# Reshaping a nanobody interface with a Flavobacterium response regulator

The target, a response regulator from Flavobacterium or one domain of it: MEILLIDDDQDDVEIFIDALDQVGENFMICSSVDSISALHQLSFSNKLPDVIFLDINMPRMDGYEFIKEVKNIERLKDLDIILISNPPEELVIPKISHYQKVRYLAKPASYDSLKNSLSRLLDQS

The starting binder, a nanobody of 115 residues: QVQLVESGGALVQPGGSLRLSCAASGFTSDSYLVRWYRQAPGKEREWVAGMLIRLGLTSYEDSVKGRFTISRDDARNTVYLQMNSLKPEDTAVYYCNVDNLGNYWGQGTQVTVSS

Modelled complex:
């Protein structure tokens, strides 16, 4: 399974990579520090990830703007995107509910809760 | 409806230059991806270069890096492919492709590099 992490916070990226390594085997994990670099990679790469984990709060292009760009490109519109951020679900879902293959995870309070959430989202047992 | 017209294909000598144009109309969004492809006789169509128009982000296939440059003219809704240091292996029909809530192709323009 190929996973792309898009988050400008290096500490968050390291925590997510560590949690993913404990959740499953044979994950190919790539990261991007900003959504513009990620969009460049996705637009011109021959190979697309199986799932994208996406932070909302990023400089220059936030997670909502990133989703809009991706969903306007035919070859990218069916990518599976999971937003991970702090706001409660009630504030986020109205902004993304009209997109297909976009889900939201409010950041869990603990590392164990994060691992459990990632295991369920990626269908790992 | 999106309409795409490529132009600028010609016969040139090795080491020569050409500029291809892709004139586009009918777009409903400025969030679109423009790509140049080429197809030599008996070969599969291959990607050459691309631009994500709104952000001006460009990318190139390795064999054309440093020789080909993609650019845009905002006023004319036109994307250009400047091809320098042309080689016989660049001989192909060049196609403009636009991805904007759909996938659209031009009819192509012939580039021939021959002594």
């Amino acid at each position: 399974m190929e996973i792309l992490l898009i988050d400008d916070d290096q500490d968050d990226v390291e925590i997510f990579i560590d949690a993913l390594d404990q959740v499953g085997e044979n994950f190919m994990i790539c990261s991007s520090v900003d959504s513009i670099s990620a969009l460049h990679q996705l637009s011109f790469s021959n190979k697309l990830p199986d799932v994208i984990f996406l932070d909302i709060n990023m400089p220059r292009m936030d997670g909502y703007e990133f989703i809009k760009e991706v969903k306007n490109i035919e070859r990218l519109k069916d990518l599976d995107i999971i937003l991970i951020s702090n706001p409660p679900e009630e504030l986020v879902i109205p902004k993304i509910s009209h997109y297909q293959k976009v889900r939201y995870l409010a950041k869990p309070a603990s590392y164990d809760s994060l691992k459990n959430s990632l295991s369920r989202l990626l269908d790992q047992s | 409806q999106v309409q795409l017209v490529e132009s600028g294909g010609a016969l040139v000598q090795p080491g020569g230059s050409l500029r291809l144009s892709c004139a586009a109309s009918g777009f409903t969004s400025d969030s679109y991806l423009v790509r140049w492809y080429r197809q030599a006789p008996g070969k599969e169509r291959e990607w050459v270069a691309g631009m994500l128009i709104r952000l001006g982000l460009t990318s190139y296939e390795d064999s054309v890096k440093g020789r080909f440059t993609i650019s845009r003219d905002d006023a004319r809704n036109t994307v250009y492919l400047q091809m320098n240091s042309l080689k016989p292996e660049d001989t192909a029909v060049y196609y403009c492709n636009v991805d904007n809530l759909g996938n659209y192709w031009g009819q192509g323009t012939q580039v021939t590099v021959s002594s």

The site is mostly helical. The binder's CDR2 loop covers a largely hydrophobic patch formed by target I36, L39, H40, F44 and M61, with the acidic E69 alongside. CDR3 follows the target from N72 to R75, and CDR1 touches both regions. Numbering is sequential along each chain and follows no antibody scheme.

All structures and binding effects here are computed rather than measured, and may be mistaken. Each candidate is made from, and compared with, the best design so far, called the parent sequence.

## The CDR2 patch and neighboring CDR1

The first candidate combines L57A and S59T, and predicted affinity falls. In the parent sequence, binder L57 rests against target I36 and H40, and binder S59 against target F44. The candidate cannot be placed reliably on the target. Alanine may leave the patch underfilled, but the two effects cannot be separated, and neither change is kept.

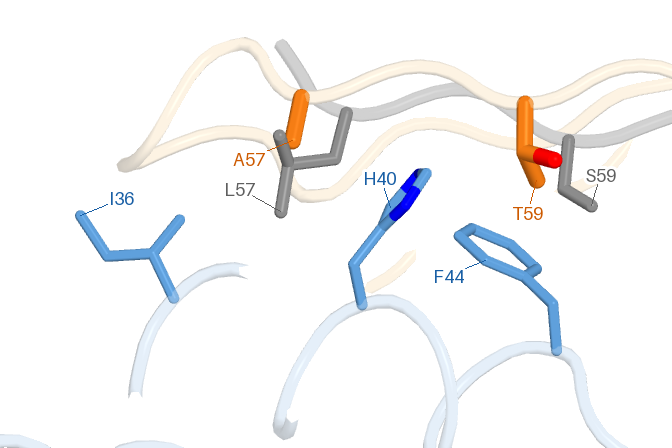
Binder changes L57A and S59T beside target I36, H40 and F44, with old side chains gray, new ones orange and target residues blue. Each close-up shows one of several predicted models, with close polar atoms joined by dashes; only those that persist from model to model count as bonds in the text.

With S31E, predicted affinity decreases, so serine stays. Binder S31 lies against target N72, while the glutamate version has no dependable pose. A longer, negative side chain may be unwelcome near target E69.

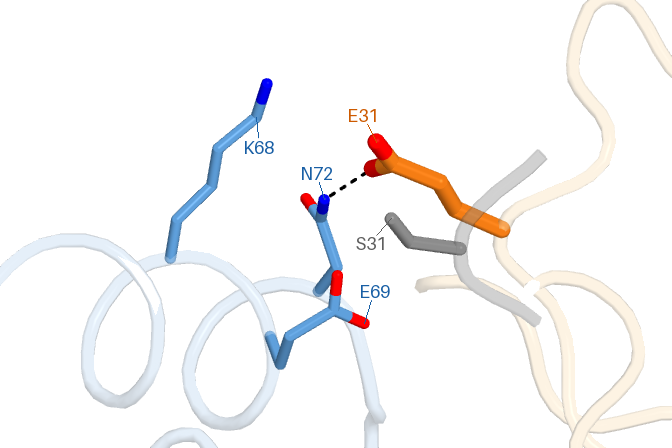
Binder change S31E with target K68, E69 and N72.

L52R raises predicted affinity sharply and enters the parent sequence. The binder's leucine touches target L39. Arginine keeps that contact, extends to target S43 and I73, hydrogen-bonds to S43 and the backbone of E69, and forms a salt bridge with E69. The likely lesson is that both parts of arginine are useful here: its hydrocarbon stem lies along nonpolar residues, while its charged tip finds hydrogen-bond acceptors and an opposite charge.

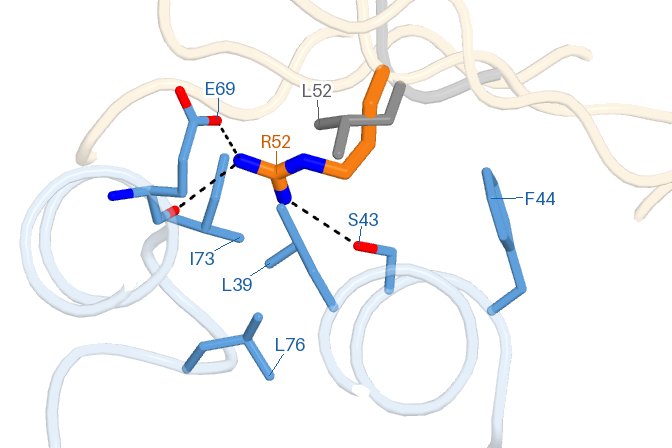
Binder change L52R among target L39, S43, F44, E69, I73 and L76.

## Across the three loops

The next candidate carries G50H, M51F, L55H and D99V, and predicted affinity falls steeply. Binder G50 and M51 only graze target F44, and binder L55 sits loosely by target L39, M61 and E69. Binder D99 contacts target I73 and E74 and hydrogen-bonds to the E74 backbone, which a valine side chain cannot do. That loss or crowding in CDR2 could be responsible, but no reliable pose emerges. The set is discarded.

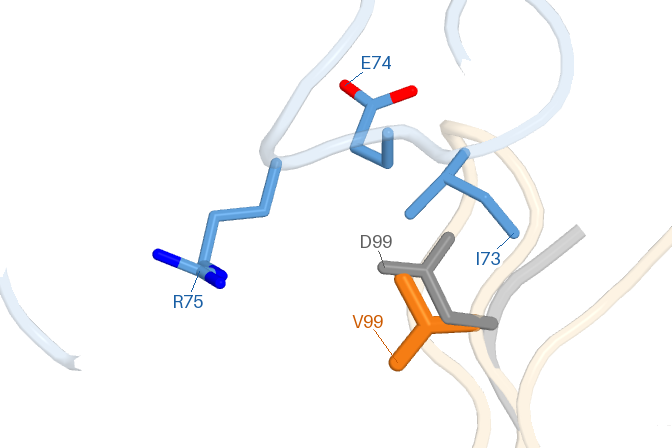
Binder change D99V near target I73, E74 and R75, with the candidate laid onto the parent's pose.

Together, S29H, Y32I, R52V and N100Y are predicted to be very harmful and are dropped. Binder S29 has no steady partner, while Y32 and N100 just brush target I73 and N72, respectively. The new complex is too uncertain to read. R52V is the natural suspect, since valine cannot reproduce arginine's bonds to target S43 and E69, though the other changes may contribute.

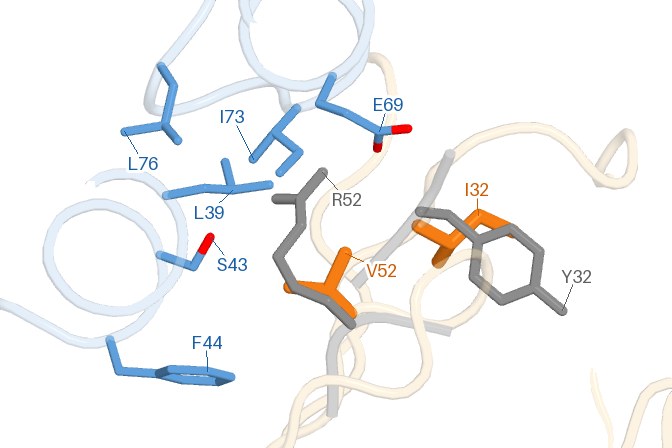
Binder changes R52V and Y32I with target L39, S43, E69 and I73.

## CDR2 over target I36, H40 and M61

L55F leaves predicted affinity about the same and is not retained. Where the binder's leucine skims target L39, M61 and E69, phenylalanine packs against them and reaches I36 too. The ring fits, but more contact need not mean stronger predicted binding.

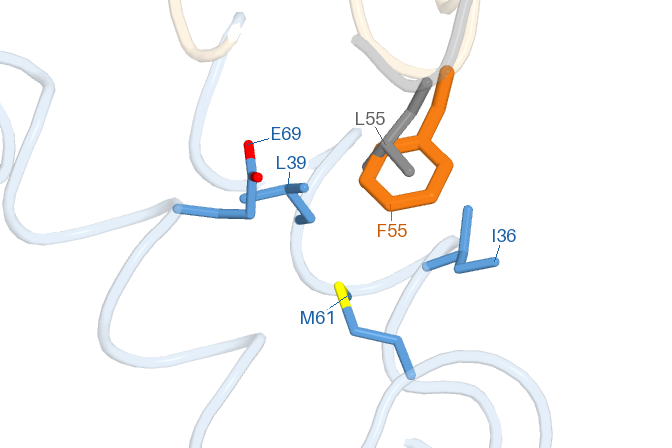
Binder change L55F beside target I36, L39, M61 and E69.

Pairing L55F with S59D is predicted to be harmless, with no gain to displace the parent sequence. Binder F55 makes the same contacts as before, and D59 lies against target F44 as serine does. Elsewhere, packing is lost between binder S31 and target N72, and between binder R52 and target S43. Comparison with L55F alone suggests that aspartate is tolerated at 59.

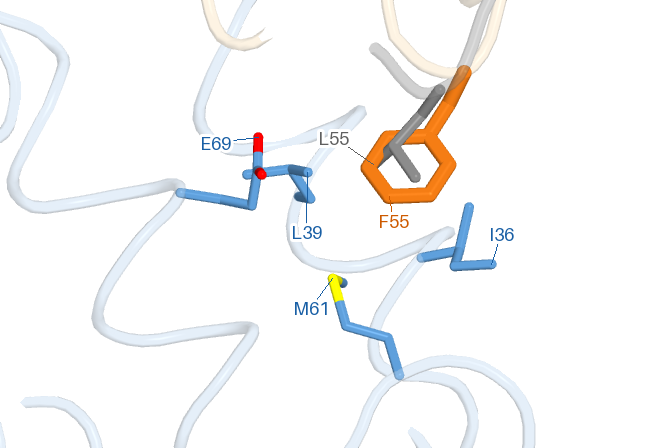
Binder change L55F in the paired candidate, with target I36, L39, M61 and E69.

For L57I, predicted affinity decreases, and leucine remains. Both binder side chains contact target I36 and H40, so the contacts do not explain the difference. Isoleucine branches closer to the backbone, which may fit less well among these particular neighbors.

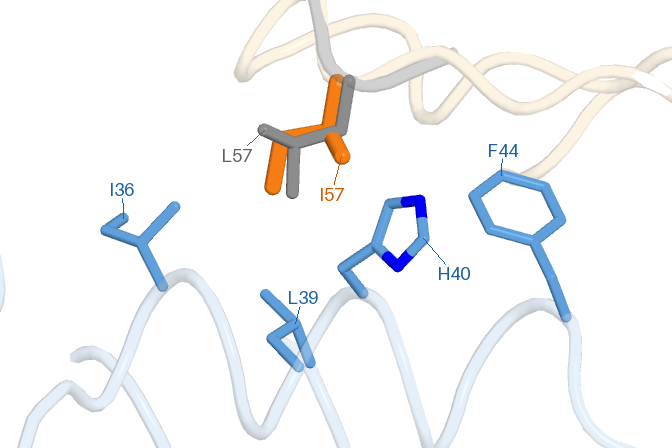
Binder change L57I near target I36, L39, H40 and F44.

## CDR3 along target N72 to K77

When N100M and L101I come together, predicted affinity falls, and the pair is set aside. Binder position 100 trades a faint touch on target N72 for a backbone hydrogen bond with E74. Binder I101 keeps leucine's packing and backbone bond with target N72 but loses K77. Binder G102 gains a hydrogen bond to target E74 and binder L33 reaches target I73, while binder R52 stops packing against target S43. The losses may outweigh the gains, but no single cause stands out.

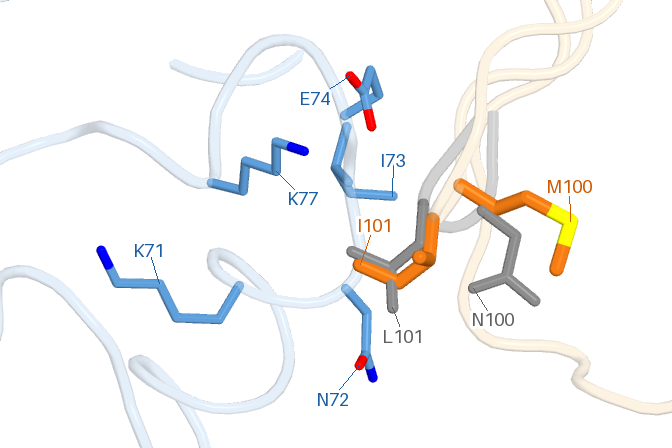
Binder changes L101I and N100M with target K71, N72, I73, E74 and K77.

Y32I with D99E increases predicted affinity, and both join the parent sequence. Binder position 32 only grazes target I73 before and after. Binder E99 preserves the contacts with target I73 and E74, and hydrogen-bonds to the backbone of R75 as well as E74. Binder N100 also gains a backbone bond with target E74. Glutamate's extra reach plausibly suits these backbone NH groups, although its effect is not isolated from Y32I.

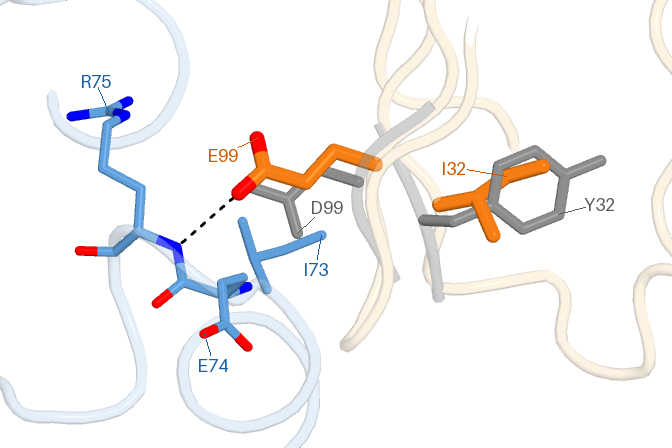
Binder changes D99E and Y32I beside target I73, E74 and R75.

## Around target E69 and H40

A candidate with R54H and S59M shows a large decrease in predicted affinity and is not kept. Binder R54 forms a salt bridge with target E69, which histidine hardly reaches. Binder M59 retains target F44 and adds H40. Losing the charge pair is a plausible cost, but methionine could also be at fault.

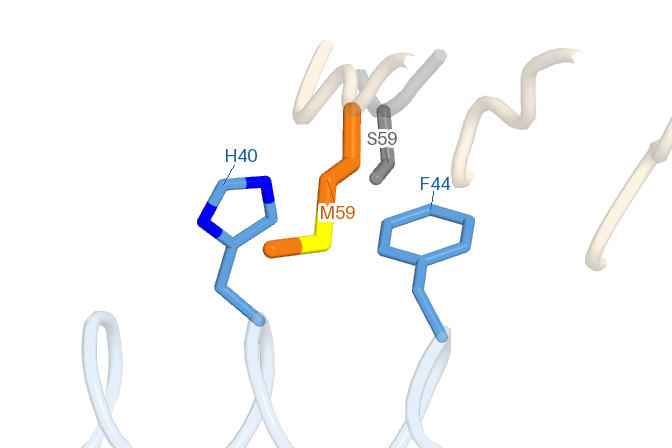
Binder change S59M with target H40 and F44.

L57D is predicted to be strongly harmful, so the parent sequence stands. The binder's aspartate touches and hydrogen-bonds to target H40 but gives up I36. Binder T58 loses its backbone bond to target H40, and binder R52 loses both its packing against target S43 and its bond to the E69 backbone. A new bond from binder R35 to the target S43 backbone evidently does not compensate. Placing a charge on this hydrophobic patch seems to unsettle the surrounding loop.

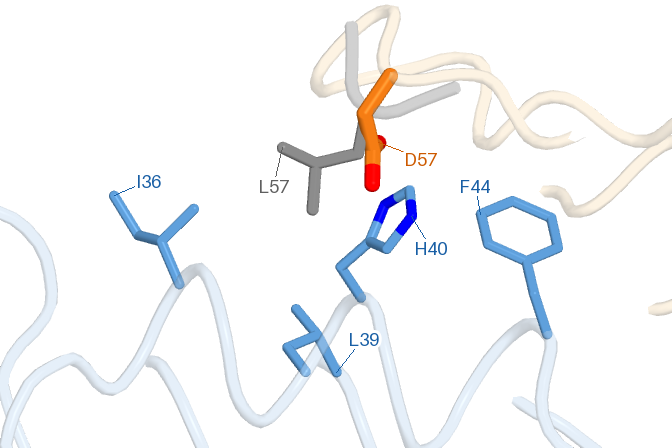
Binder change L57D among target I36, L39, H40 and F44.

## CDR2 and CDR3 together

With R52L, R54L, L55I and L101D, predicted affinity falls a long way, and the candidate is discarded. No trustworthy pose is available. The changes remove both binder salt bridges to target E69, alter a light contact with target L39 and M61, and put a charge where binder L101 lies against target N72 and K77. The earlier result for L52R suggests that reversing it explains part of the fall.

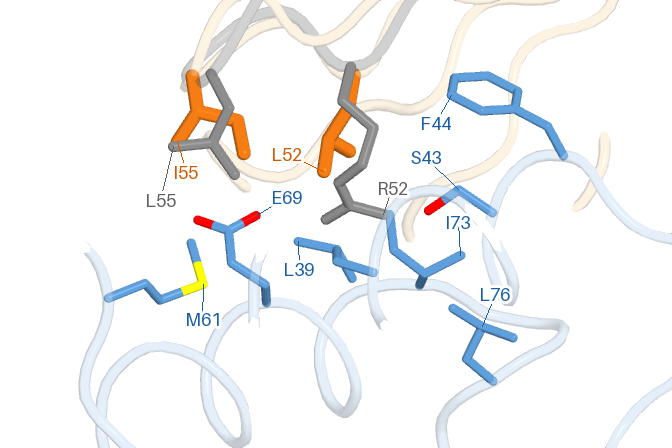
Binder changes R52L and L55I with target L39, S43, M61, E69 and I73.

Combining L55F, L57I, S59D and L101I is predicted to be helpful, and all four pass into the parent sequence. Binder F55 replaces leucine's light touch with packing against target I36, M61, E65 and E69. Binder I57 adds target L39 to I36 and H40, and binder D59 keeps target F44 while touching and hydrogen-bonding to H40. Binder I101 holds target N72 but loses K77.

Nearby, the binder's framework residue W47 gains contact with target F44, binder R54 exchanges its salt bridge to target E69 for packing, and binder T58 loses its bond to target H40. None of these four changes improves on the parent in its earlier candidates. They may fit better together, or depend on the I32 and E99 now present.

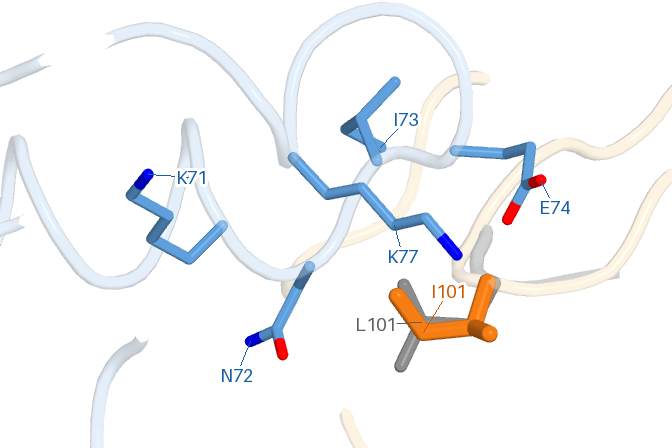
Binder change L101I beside target K71, N72, I73, E74 and K77.

## The CDR1 edge and the surface around target F44

S29F and N100M leave predicted affinity essentially unchanged and are not adopted. Binder S29 brushes target K68, whereas F29 finds no steady partner. Binder M100 keeps asparagine's backbone bond with target E74, an interaction that needs no particular side chain. Binder D30 gains a salt bridge with target K68, binder S31 a contact with target E69, and binder G102 a bond to target E74, with no net predicted benefit.

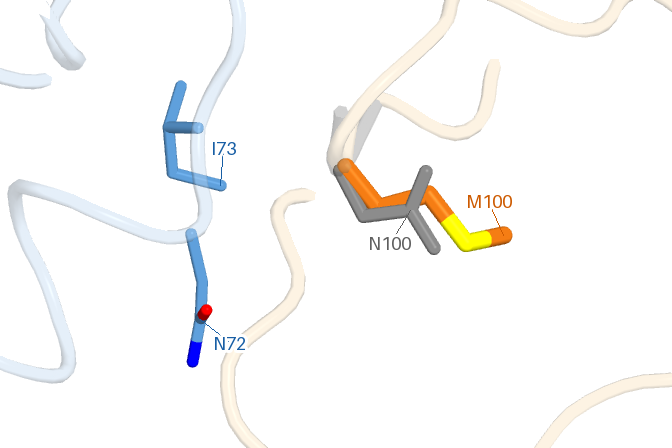
Binder change N100M near target N72 and I73.

After G50I and D59S, predicted affinity decreases greatly, and neither is carried forward. The candidate's placement is uncertain. In the parent sequence, binder G50 grazes target F44, and binder D59 contacts F44 and bonds to H40 on the target. Since earlier parents accommodate serine at 59, crowding at 50 seems the likelier cause. Both candidates that enlarge G50 fare badly, though neither tests it alone.

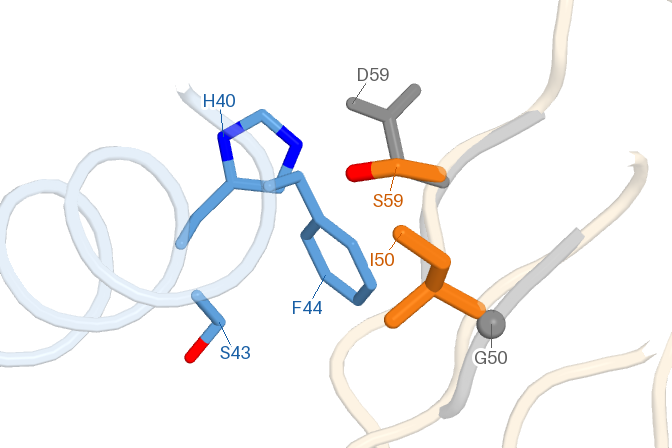
Binder changes D59S and G50I near target H40, S43 and F44, with the candidate laid onto the parent's pose.

S29L lowers predicted affinity sharply, so serine is kept. The binder's faint contact with target K68 disappears, and leucine makes no lasting replacement. Binder W47 loses target F44, while binder R54 regains its salt bridge with target E69. These shifts do not explain so large a fall, and size alone is unconvincing because phenylalanine is tolerated here alongside N100M.

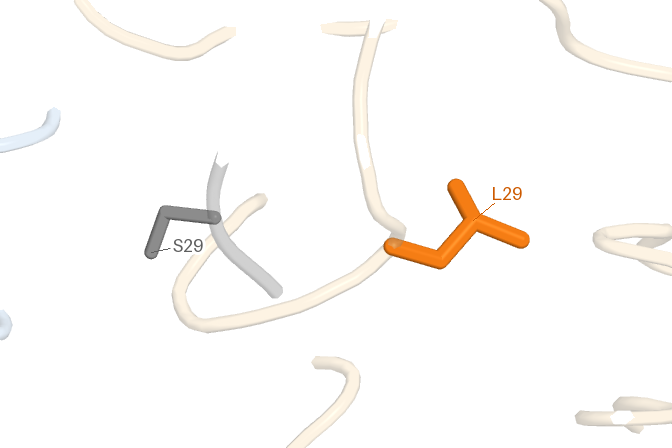
Binder change S29L, with the parent laid onto the candidate's pose and no target residue close enough to be drawn.

## The whole interface

The best design carries Y32I, L52R, L55F, L57I, S59D, D99E and L101I. Its predicted affinity is far higher than that of the starting binder, and its interface is modelled with confidence.

Its sequence: QVQLVESGGALVQPGGSLRLSCAASGFTSDSILVRWYRQAPGKEREWVAGMRIRFGITDYEDSVKGRFTISRDDARNTVYLQMNSLKPEDTAVYYCNVENIGNYWGQGTQVTVSS

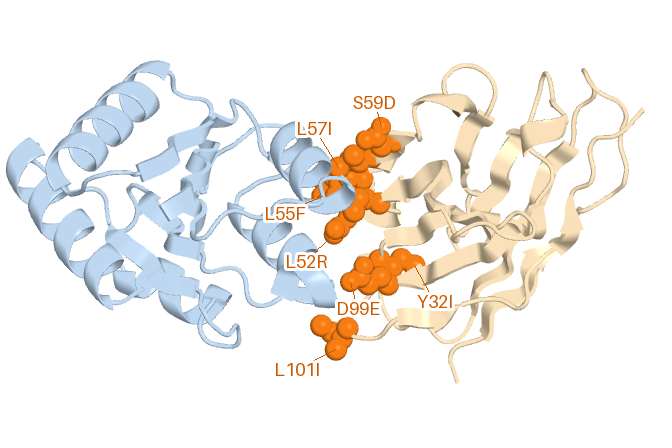
The final complex, with the target pale blue, the binder pale orange and side chains that differ from the start as orange spheres.

The predictions most clearly favor arginine at binder position 52, where it lies along target L39 and I73 and bonds to S43 and E69. Beside it, they favor hydrophobic side chains at 55 and 57 over target I36, L39 and M61. Binder F55 and I57 are favored only in combination with other changes, including D59, which hydrogen-bonds to target H40. Binder L33 and W47 supply nonpolar cover for target F44.

In CDR3, the favored arrangement follows the target's backbone: a long acidic side chain at 99 reaches target E74 and R75, the main chain at 100 and 101 pairs with target E74 and N72, and an aliphatic side chain at 101 rests against N72.

The predictions argue against a small nonpolar residue at binder position 52, aspartate at 57, glutamate at 31 and, for unclear reasons, leucine at 29. With less certainty, because the evidence comes from combined changes, they also discourage enlarging G50, replacing R54, shrinking 57 to alanine or removing the acid at 99.